# Fitting a minibinder to a Sulfitobacter cytidyltransferase-like protein

A methionine sits in a surface helix of the target, a cytidyltransferase-like domain-containing protein from Sulfitobacter. Leucines and an isoleucine extend it into a nonpolar patch, bordered by aspartates and arginines. All structures and changes in binding described here are predictions, not measurements.

Target sequence: MIGHVPCRVVLTYGVFDDIGPQNSARLRHLGHLGRELIVGCATDALCLRSGIHCALPYHQRRAMLERSRFVSRVIAQECWDQLRTDIVNYNVGALALGDVPAFVELQGLGDIVQLLEMPEAAAEFSCAQTRLAS

Starting binder, 91 residues: MSEEEKFKEYLKAAKEIFKEYGLDVDEEKFKKMIKFNFYGGRDDEEERLAILEVFLESLRKEYPSAKKLTDEQVEEIKEKIKEAFKKVKSQ

In silico complex, binder last:
């Protein structure tokens, strides 16, 4: 890692079916950390495979996110395997991950991006899976 | 008044406005769209109205009761929602 200069591109992922004060504050915070904030918005297929119920379809969640002044670009998150590809394709300097599934390989990520601590647990995948499993 | 209490008042006002225009929309979807509008656009009226416009366009494609809205009625709904937000924030 070379220096601690401000990052140009910050990347985060989420479902964004429910935007409350915490998610809104998180987008604001991340949007100020770099020149651009890219949001990977979970597709309906990813939500289904993950056991996550979405009241809003992907195209609507994406379109609403695109209107946020803190979000520079929205990309589709179709799977967790795309994480490293997205980092390269979008020249991501910092990555803010919340709650990720246990199968997601995170080893070595700190060698290619700055890993940001999420101020609050982004439990979208955890909470939704718990609700569906009950 | 807390932000959560302001949201509840805003949601109530938005429901009454939709009812005035005969809109019948799934409760969970409606709440999440209004929540996105309220918290996602809380600092910028233009951003808030743009989010509302995405919401209304989606409903016009999906719901029979919303397909009947004229462009004039859509603008009326937008204006009433804008005024509801101002009223809630003034408290």
């Amino acid at each position: 890692m070379i220096g601690h200069v401000p990052c140009r591109v910050v990347l985060t992922y989420g479902v964004f079916d429910d935007i409350g004060p915490q998610n809104s504050a998180r987008l604001r915070h991340l949007g100020h950390l770099g020149r651009e904030l890219i949001v990977g918005c979970a597709t309906d297929a990813l939500c289904l495979r993950s056991g996550i119920h979405c009241a809003l379809p992907y195209h609507q969640r994406r379109a609403m996110l695109e209107r946020s002044r803190f979000v520079s670009r929205v990309i589709a998150q179709e799977c967790w395997d795309q994480l490293r590809t997205d980092i390269v394709n979008y020249n991501v300097g910092a990555l803010a991950l919340g709650d990720v599934p246990a199968f997601v390989e995170l080893q070595g990520l700190g060698d290619i991006v700055q890993l940001l601590e999420m101020p609050e647990a982004a439990a979208e995948f955890s909470c939704a899976q718990t609700r569906l499993a009950s | 008044m807390s932000e959560e209490e302001k949201f509840k008042e805003y949601l109530k006002a938005a429901k009454e406005i939709f009812k005035e225009y005969g809109l019948d929309v799934d409760e969970e979807k409606f709440k999440k769209m209004i929540k996105f509008n309220f918290y996602g656009g809380r600092d910028d009226e233009e951003e808030r109205l743009a989010i509302l416009e995405v919401f209304l366009e989606s409903l016009r494609k999906e719901y029979p009761s919303a397909k009947k809205l004229t462009d004039e009625q859509v603008e009326e709904i937008k204006e009433k929602i804008k005024e509801a937000f101002k009223k809630v924030k003034s408290q």

That methionine is target M64. The binder's helix 2 lays M33 and F36 against it and offers K32 and K35 to target D17 and D18, while helix 3 runs along target R67. Each trial mutates the incumbent, the best binder up to that point, and is compared with it.

## Trial 1: K29F and F36I

With K29F and F36I, both in helix 2, predicted affinity is far lower. Originally K29 rests against target L56, and F36 against target I19, M64 and L65. The variant has no reliable placement, so its contacts are unknown. A shorter, branched isoleucine may underfill the patch, though K29F could also be responsible.

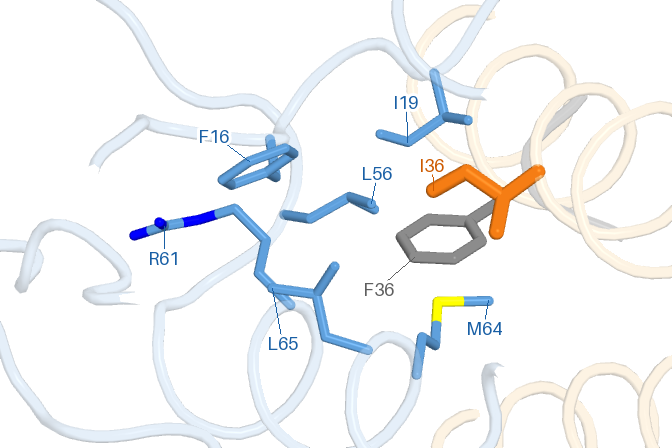
F36I laid onto the earlier pose near target I19, M64 and L65, with the old side chain gray, the new one orange and target residues blue. These views use one predicted model apiece and draw its polar contacts as dashes; the text goes by what most predictions agree on, which may be fewer bonds.

## Trial 2: F36M and D44Y

Pairing F36M with D44Y, in the loop after helix 2, lowers predicted affinity sharply. Again the binding mode is uncertain. Methionine keeps position 36 nonpolar but lacks the flat ring, and tyrosine cannot reproduce D44's salt bridge to target R69. Their effects cannot be separated here.

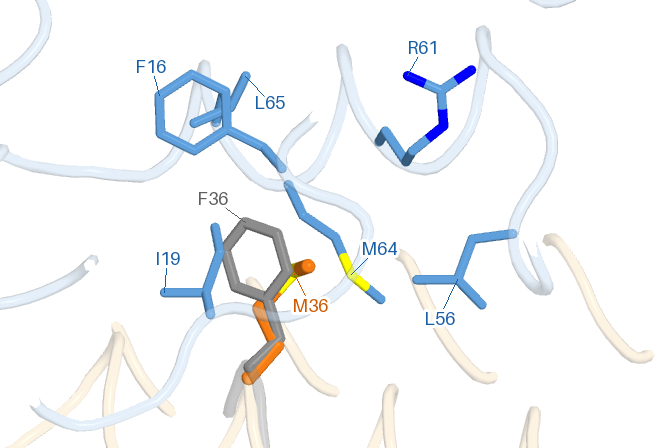
F36M beside target I19, M64 and L65.

## Trial 3: F55R

F55R, alone in helix 3, gives much lower predicted affinity. F55 only grazes target Q60 and M64, yet the arginine variant finds no dependable pose. So light a contact hardly explains the loss. Perhaps a charge is costly beside the nonpolar patch, or it disturbs the binder's own core.

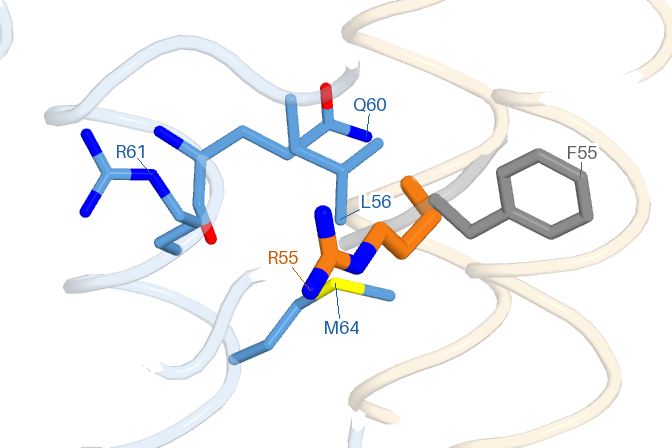
F55R laid onto the earlier pose near target Q60 and M64.

## Trial 4: F36Y, S58T and V74A

Combining F36Y with S58T in helix 3 and V74A in helix 4 leaves predicted affinity far lower. Y36 hydrogen-bonds to the backbone of target F16 and trades contact with L65 for L56. T58 still meets target Q60 but loses serine's hydrogen bond, and binder E47 leaves target S68. Position 74 is off the interface, so any effect there is presumably through the fold. The starting design remains the incumbent.

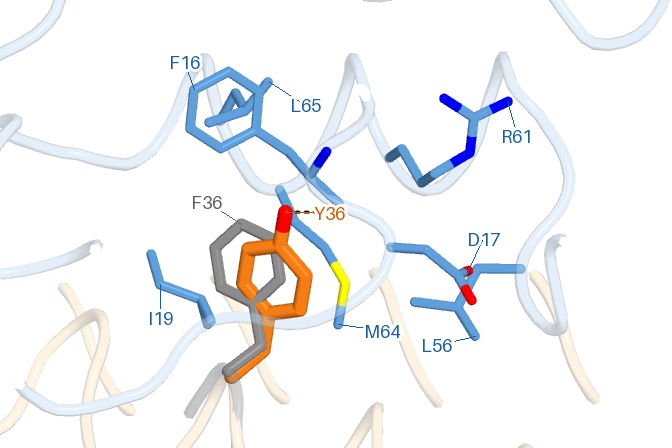
F36Y among target F16, I19, L56 and M64.

## Trial 5: D44N

The loop mutation D44N raises predicted affinity. The salt bridge to target R69 dwindles to a passing touch, binder F55 settles against target M64, and binder Y39 loses its backbone hydrogen bond to target S24. These contacts offer no clear explanation, although exposed salt bridges often contribute little. N44 is carried forward.

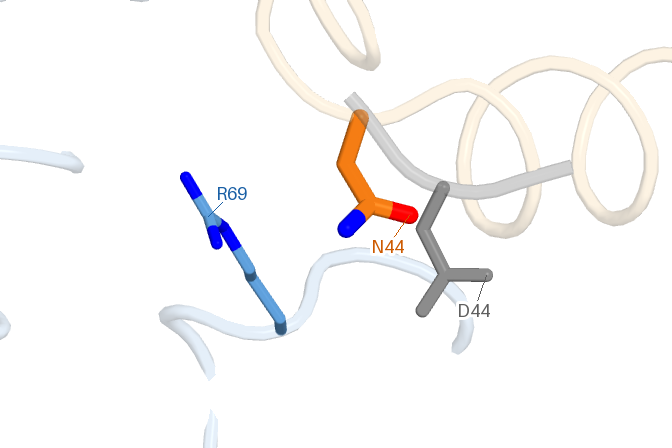
D44N beside target R69.

## Trial 6: G40L and R42L

With G40L in helix 2 and R42L in the following loop, predicted affinity is much higher. Glycine scarcely reaches target I19, whereas L40 lies against target L65 and S68. L42 removes a positive charge close to target R28. Binder F36 also gains target F16 and L56, and binder K29 hydrogen-bonds to target Q60, though F55 slips off M64. Added nonpolar burial and relieved repulsion may both help, and both leucines join the incumbent.

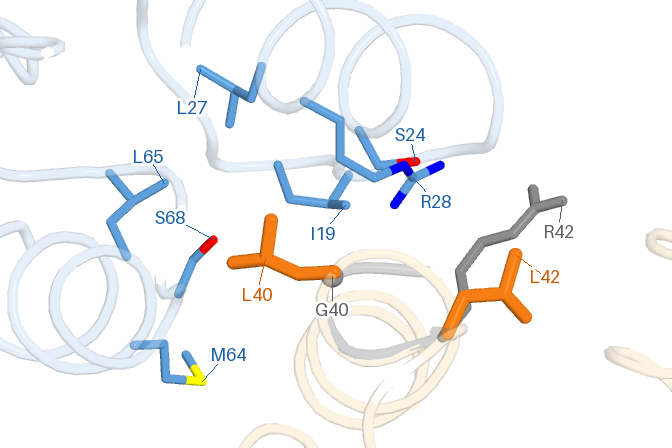
G40L and R42L with target R28, L65 and S68.

## Trial 7: K32R, M33T and F36W

K32R, M33T and F36W, all in helix 2, bring a large fall in predicted affinity. R32 keeps the salt bridge to target D17 but loses A55. T33 hydrogen-bonds to target Q60 while giving up L56 and M64. W36 retains phenylalanine's contacts and adds hydrogen bonds to the backbone of target F16 and D17. Binder Y39 and L40, however, lose target I19 and L65 respectively, so the larger ring may be displacing its neighbours.

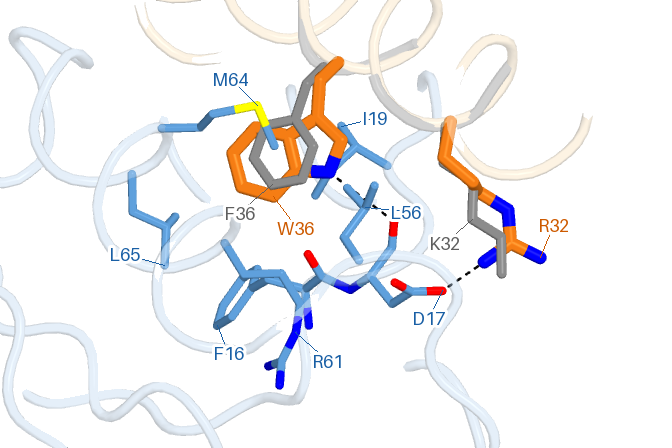
F36W and K32R near target F16, D17, I19 and L56.

## Trial 8: M33Q

M33Q in helix 2 leaves predicted affinity about the same. Glutamine, similar in length to methionine, still reaches target L56 and M64. It hydrogen-bonds to target Q60 as binder K29 stops doing so, perhaps an even exchange. The incumbent keeps M33.

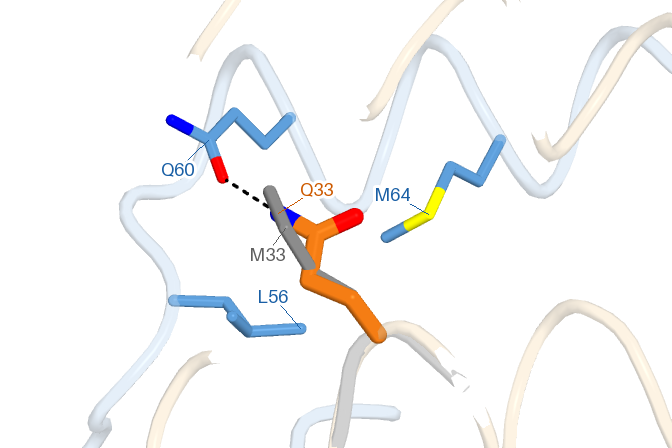
M33Q with target L56, Q60 and M64.

## Trial 9: E28I, K32I and Y39E

Changing helix 2 by E28I, K32I and Y39E makes predicted affinity far lower. The variant cannot be placed with confidence. Isoleucines can supply neither E28's hydrogen bond to target H53 nor K32's salt bridge to target D17. Glutamate, meanwhile, puts a charge where the Y39 ring covers target I19, G20 and P21. Any of these could matter.

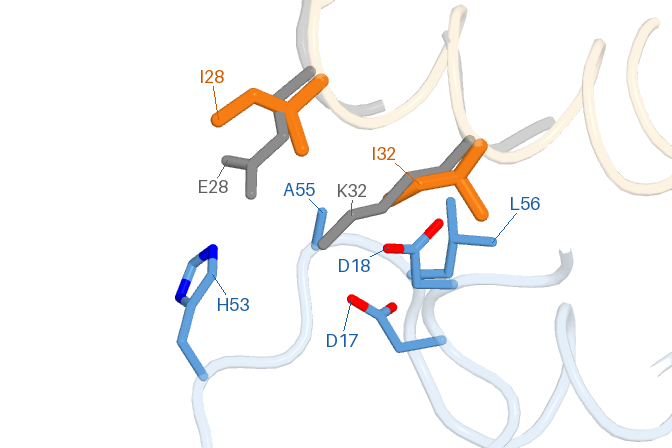
K32I and E28I laid onto the earlier pose near target D17, H53 and A55.

## Trial 10: F36Y, F55I and Y63N

For F36Y together with F55I and the loop mutation Y63N, predicted affinity is higher. Y36 keeps most of phenylalanine's contacts, and its hydroxyl bonds to the backbone of target F16. I55 reaches target M64, while position 63 stays off the interface. Binder E62 gains a hydrogen bond to target H59, although M33 leaves target L56 and M64, and K29 loses its bond to Q60.

All three mutations are carried forward. Y36 makes the same backbone bond in trial 4, so that bond alone does not settle the outcome; the accompanying mutations or the changed background presumably matter.

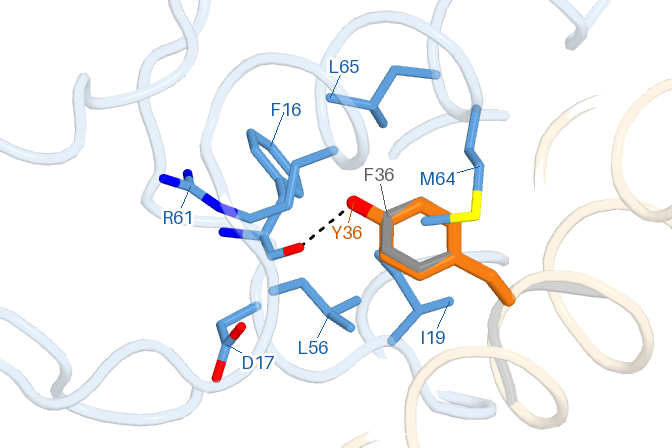
F36Y with target F16, I19, L56, M64 and L65.

## Trial 11: A50H

Predicted affinity is essentially unchanged by A50H in helix 3. Histidine leans on target R67 as alanine does, and the extra bulk finds no new partner. Alanine stays.

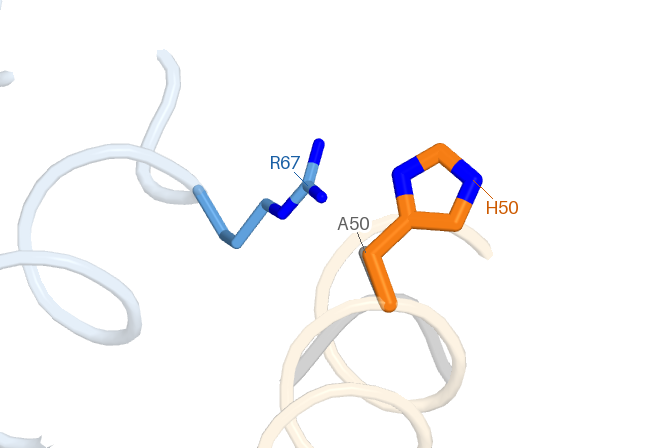
A50H beside target R67.

## Trial 12: M33L

M33L makes no appreciable difference to predicted affinity. Leucine meets target L56 and M64 instead of Q60, which now hydrogen-bonds to binder S58. Taken with M33Q, this suggests a tolerant position, and M33 remains.

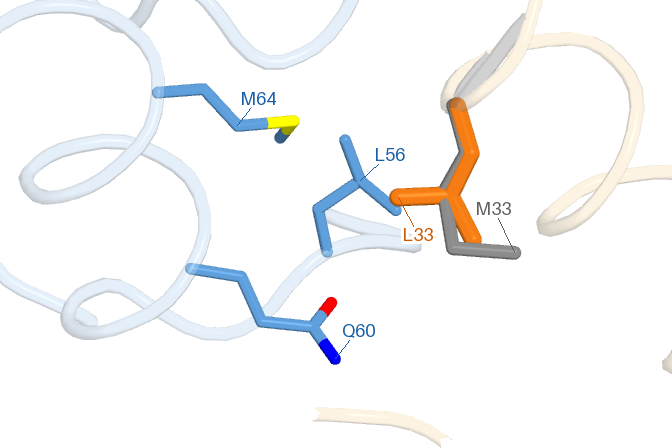
M33L with target L56, Q60 and M64.

## Trial 13: Y36E and Y39E

Y36E and Y39E together send predicted affinity far lower. No credible pose emerges. In the incumbent, these rings cover the target's nonpolar patch and its G20–P21 turn. Glutamates would probably bury charge there, close to target D17 and D18, which could repel them.

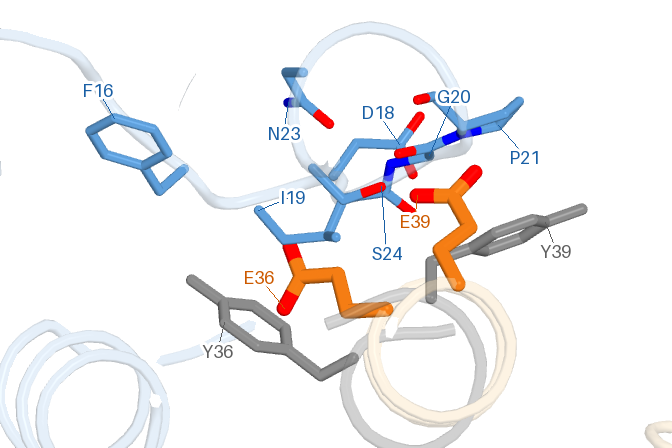
Y36E and Y39E laid onto the earlier pose near target F16, I19, G20 and P21.

## Trial 14: V54I

With V54I in helix 3, predicted affinity holds level. Both side chains sit against target A63, M64 and R67, so the added carbon apparently fits without contributing much. Valine is retained.

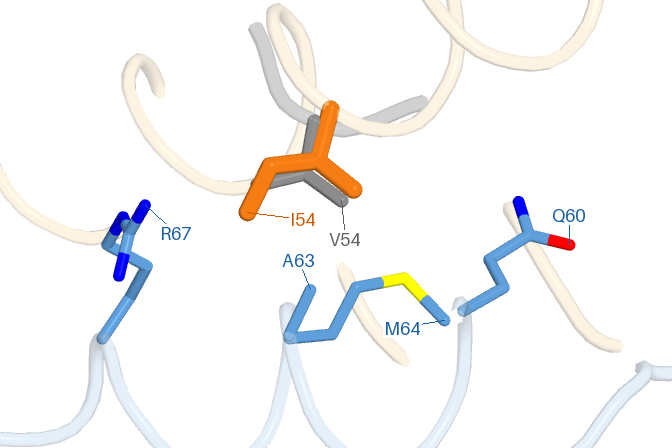
V54I against target A63, M64 and R67.

## Trial 15: K35I, I51V and V54I

When K35I in helix 2 accompanies I51V and V54I in helix 3, predicted affinity drops steeply. I35 touches target D18 but cannot form lysine's salt bridge, and V51 keeps target M64 while falling short of R67. Binder L40 loses target L65, and Y39 its backbone bond to target R28. Since V54I alone is neutral and keeps its contacts here, the other two are the likelier causes.

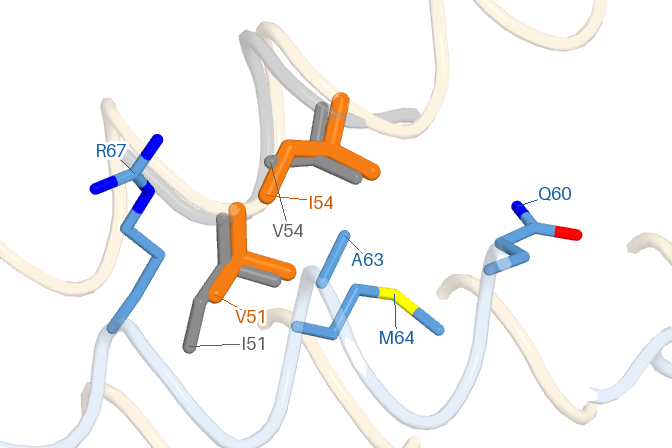
V54I and I51V near target A63, M64 and R67.

## Trial 16: L42V, V54I and I55L

The conservative set L42V, V54I and I55L yields similar predicted affinity. V42 skims target R28 as leucine does, and I54 keeps valine's partners. L55 withdraws from target M64, but binder M33 regains it along with L56, and a bond from S58 to target Q60 appears as E62's to H59 goes. The shifts may cancel, and the incumbent stands.

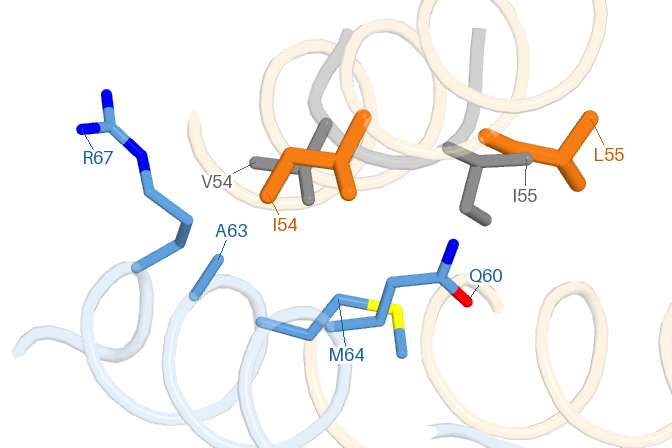
V54I and I55L near target Q60, M64 and R67.

## Trial 17: L40I

L40I leaves predicted affinity much as it is. Isoleucine holds target S68 and exchanges L65 for I19 and S24. Either branched nonpolar shape seems to fill this space, and leucine stays.

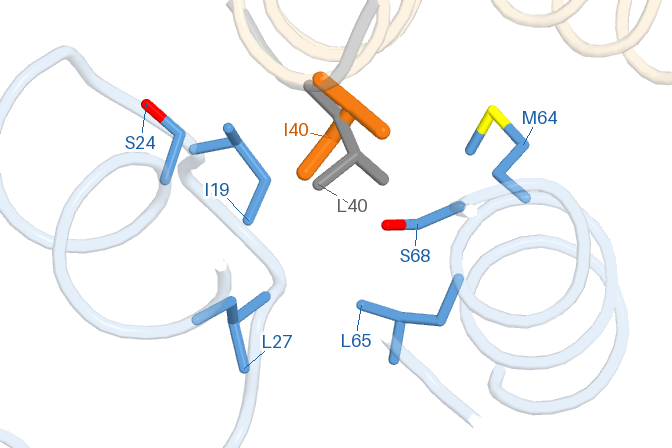
L40I among target I19, S24, L65 and S68.

## Trial 18: K35T, D43Q and V54D

For K35T, the loop mutation D43Q and V54D, predicted affinity is much lower. T35 loses the salt bridge to target D18. Q43 gives up another, to target R28, for a hydrogen bond to R69. D54 pairs with target R67 but abandons valine's contact with A63 and M64. The new ion pair apparently cannot repay the combined losses.

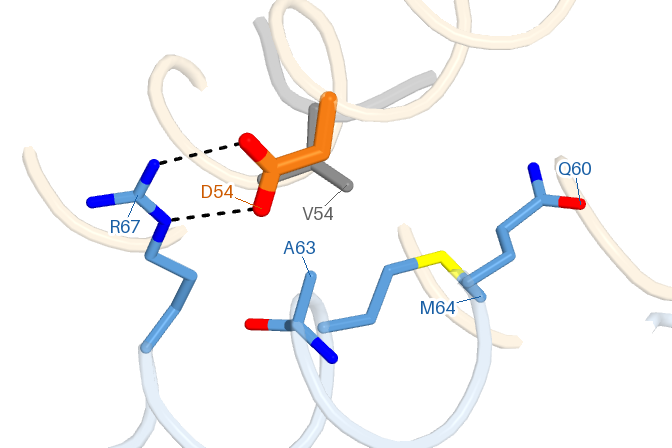
V54D near target A63, M64 and R67.

## Trial 19: K29E and I51A

K29E plus I51A produces a large decrease in predicted affinity. E29 still rests against target L56, but A51 hardly reaches target M64 and R67, and binder L40 shifts from target L65 and S68 toward I19 and S24. A gap at position 51 is a plausible cause, as with I51V, though the charge reversal may contribute.

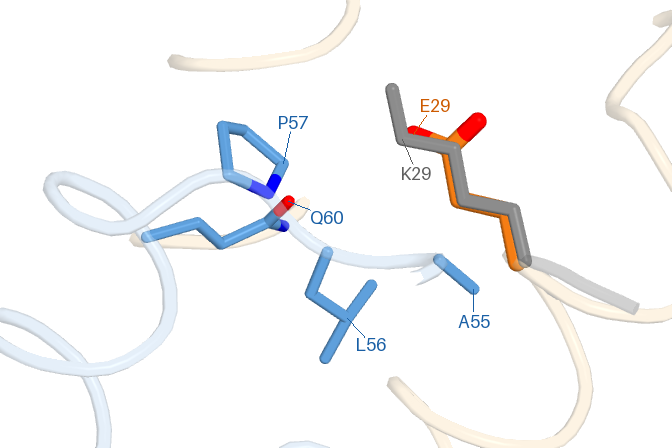
K29E near target A55, L56 and Q60.

## The final design

The best design overall comes from trial 10 and carries F36Y, G40L, R42L, D44N, F55I and Y63N. Its predicted affinity is far higher than the starting design's, and its interface is modelled with confidence.

Final sequence: MSEEEKFKEYLKAAKEIFKEYGLDVDEEKFKKMIKYNFYLGLDNEEERLAILEVILESLRKENPSAKKLTDEQVEEIKEKIKEAFKKVKSQ

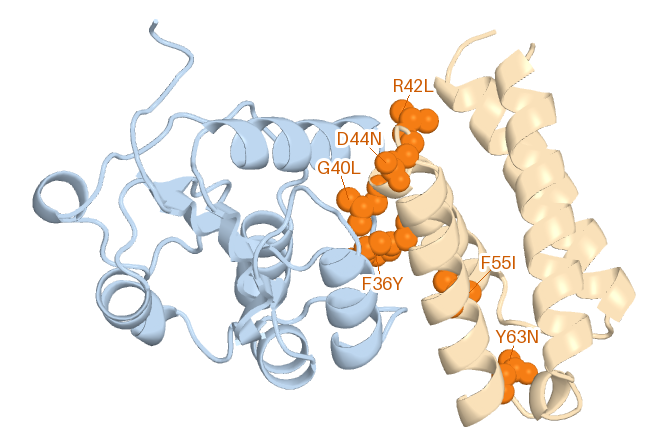
The final complex, with the target pale blue, the binder pale orange and side chains that differ from the start as orange spheres.

## What this target wants from a binder

The predictions favor nonpolar cover over target I19, L56, M64 and L65. That means phenylalanine or tyrosine at binder position 36, leucine or isoleucine at 40, isoleucine at 51, valine or isoleucine at 54, and a nonpolar residue at 55, with Y39 over target G20 and P21. Positions 33 and 50 tolerate the single substitutions tried.

Around the rim, the favored designs keep binder K32 and K35 opposite target D17 and D18, binder E28 by target H53, and binder D43 and E47 opposite target R28 and R69. Neutral residues suit binder positions 42 and 44.

The predictions disfavor arginine at binder position 55. They also argue against acids at 36, 39 or 54, a smaller side chain at 51, and removal of the lysines facing the aspartates, though that evidence comes from combined mutations. An added hydrogen bond or salt bridge is no assurance of higher predicted affinity when neighbouring contacts are lost.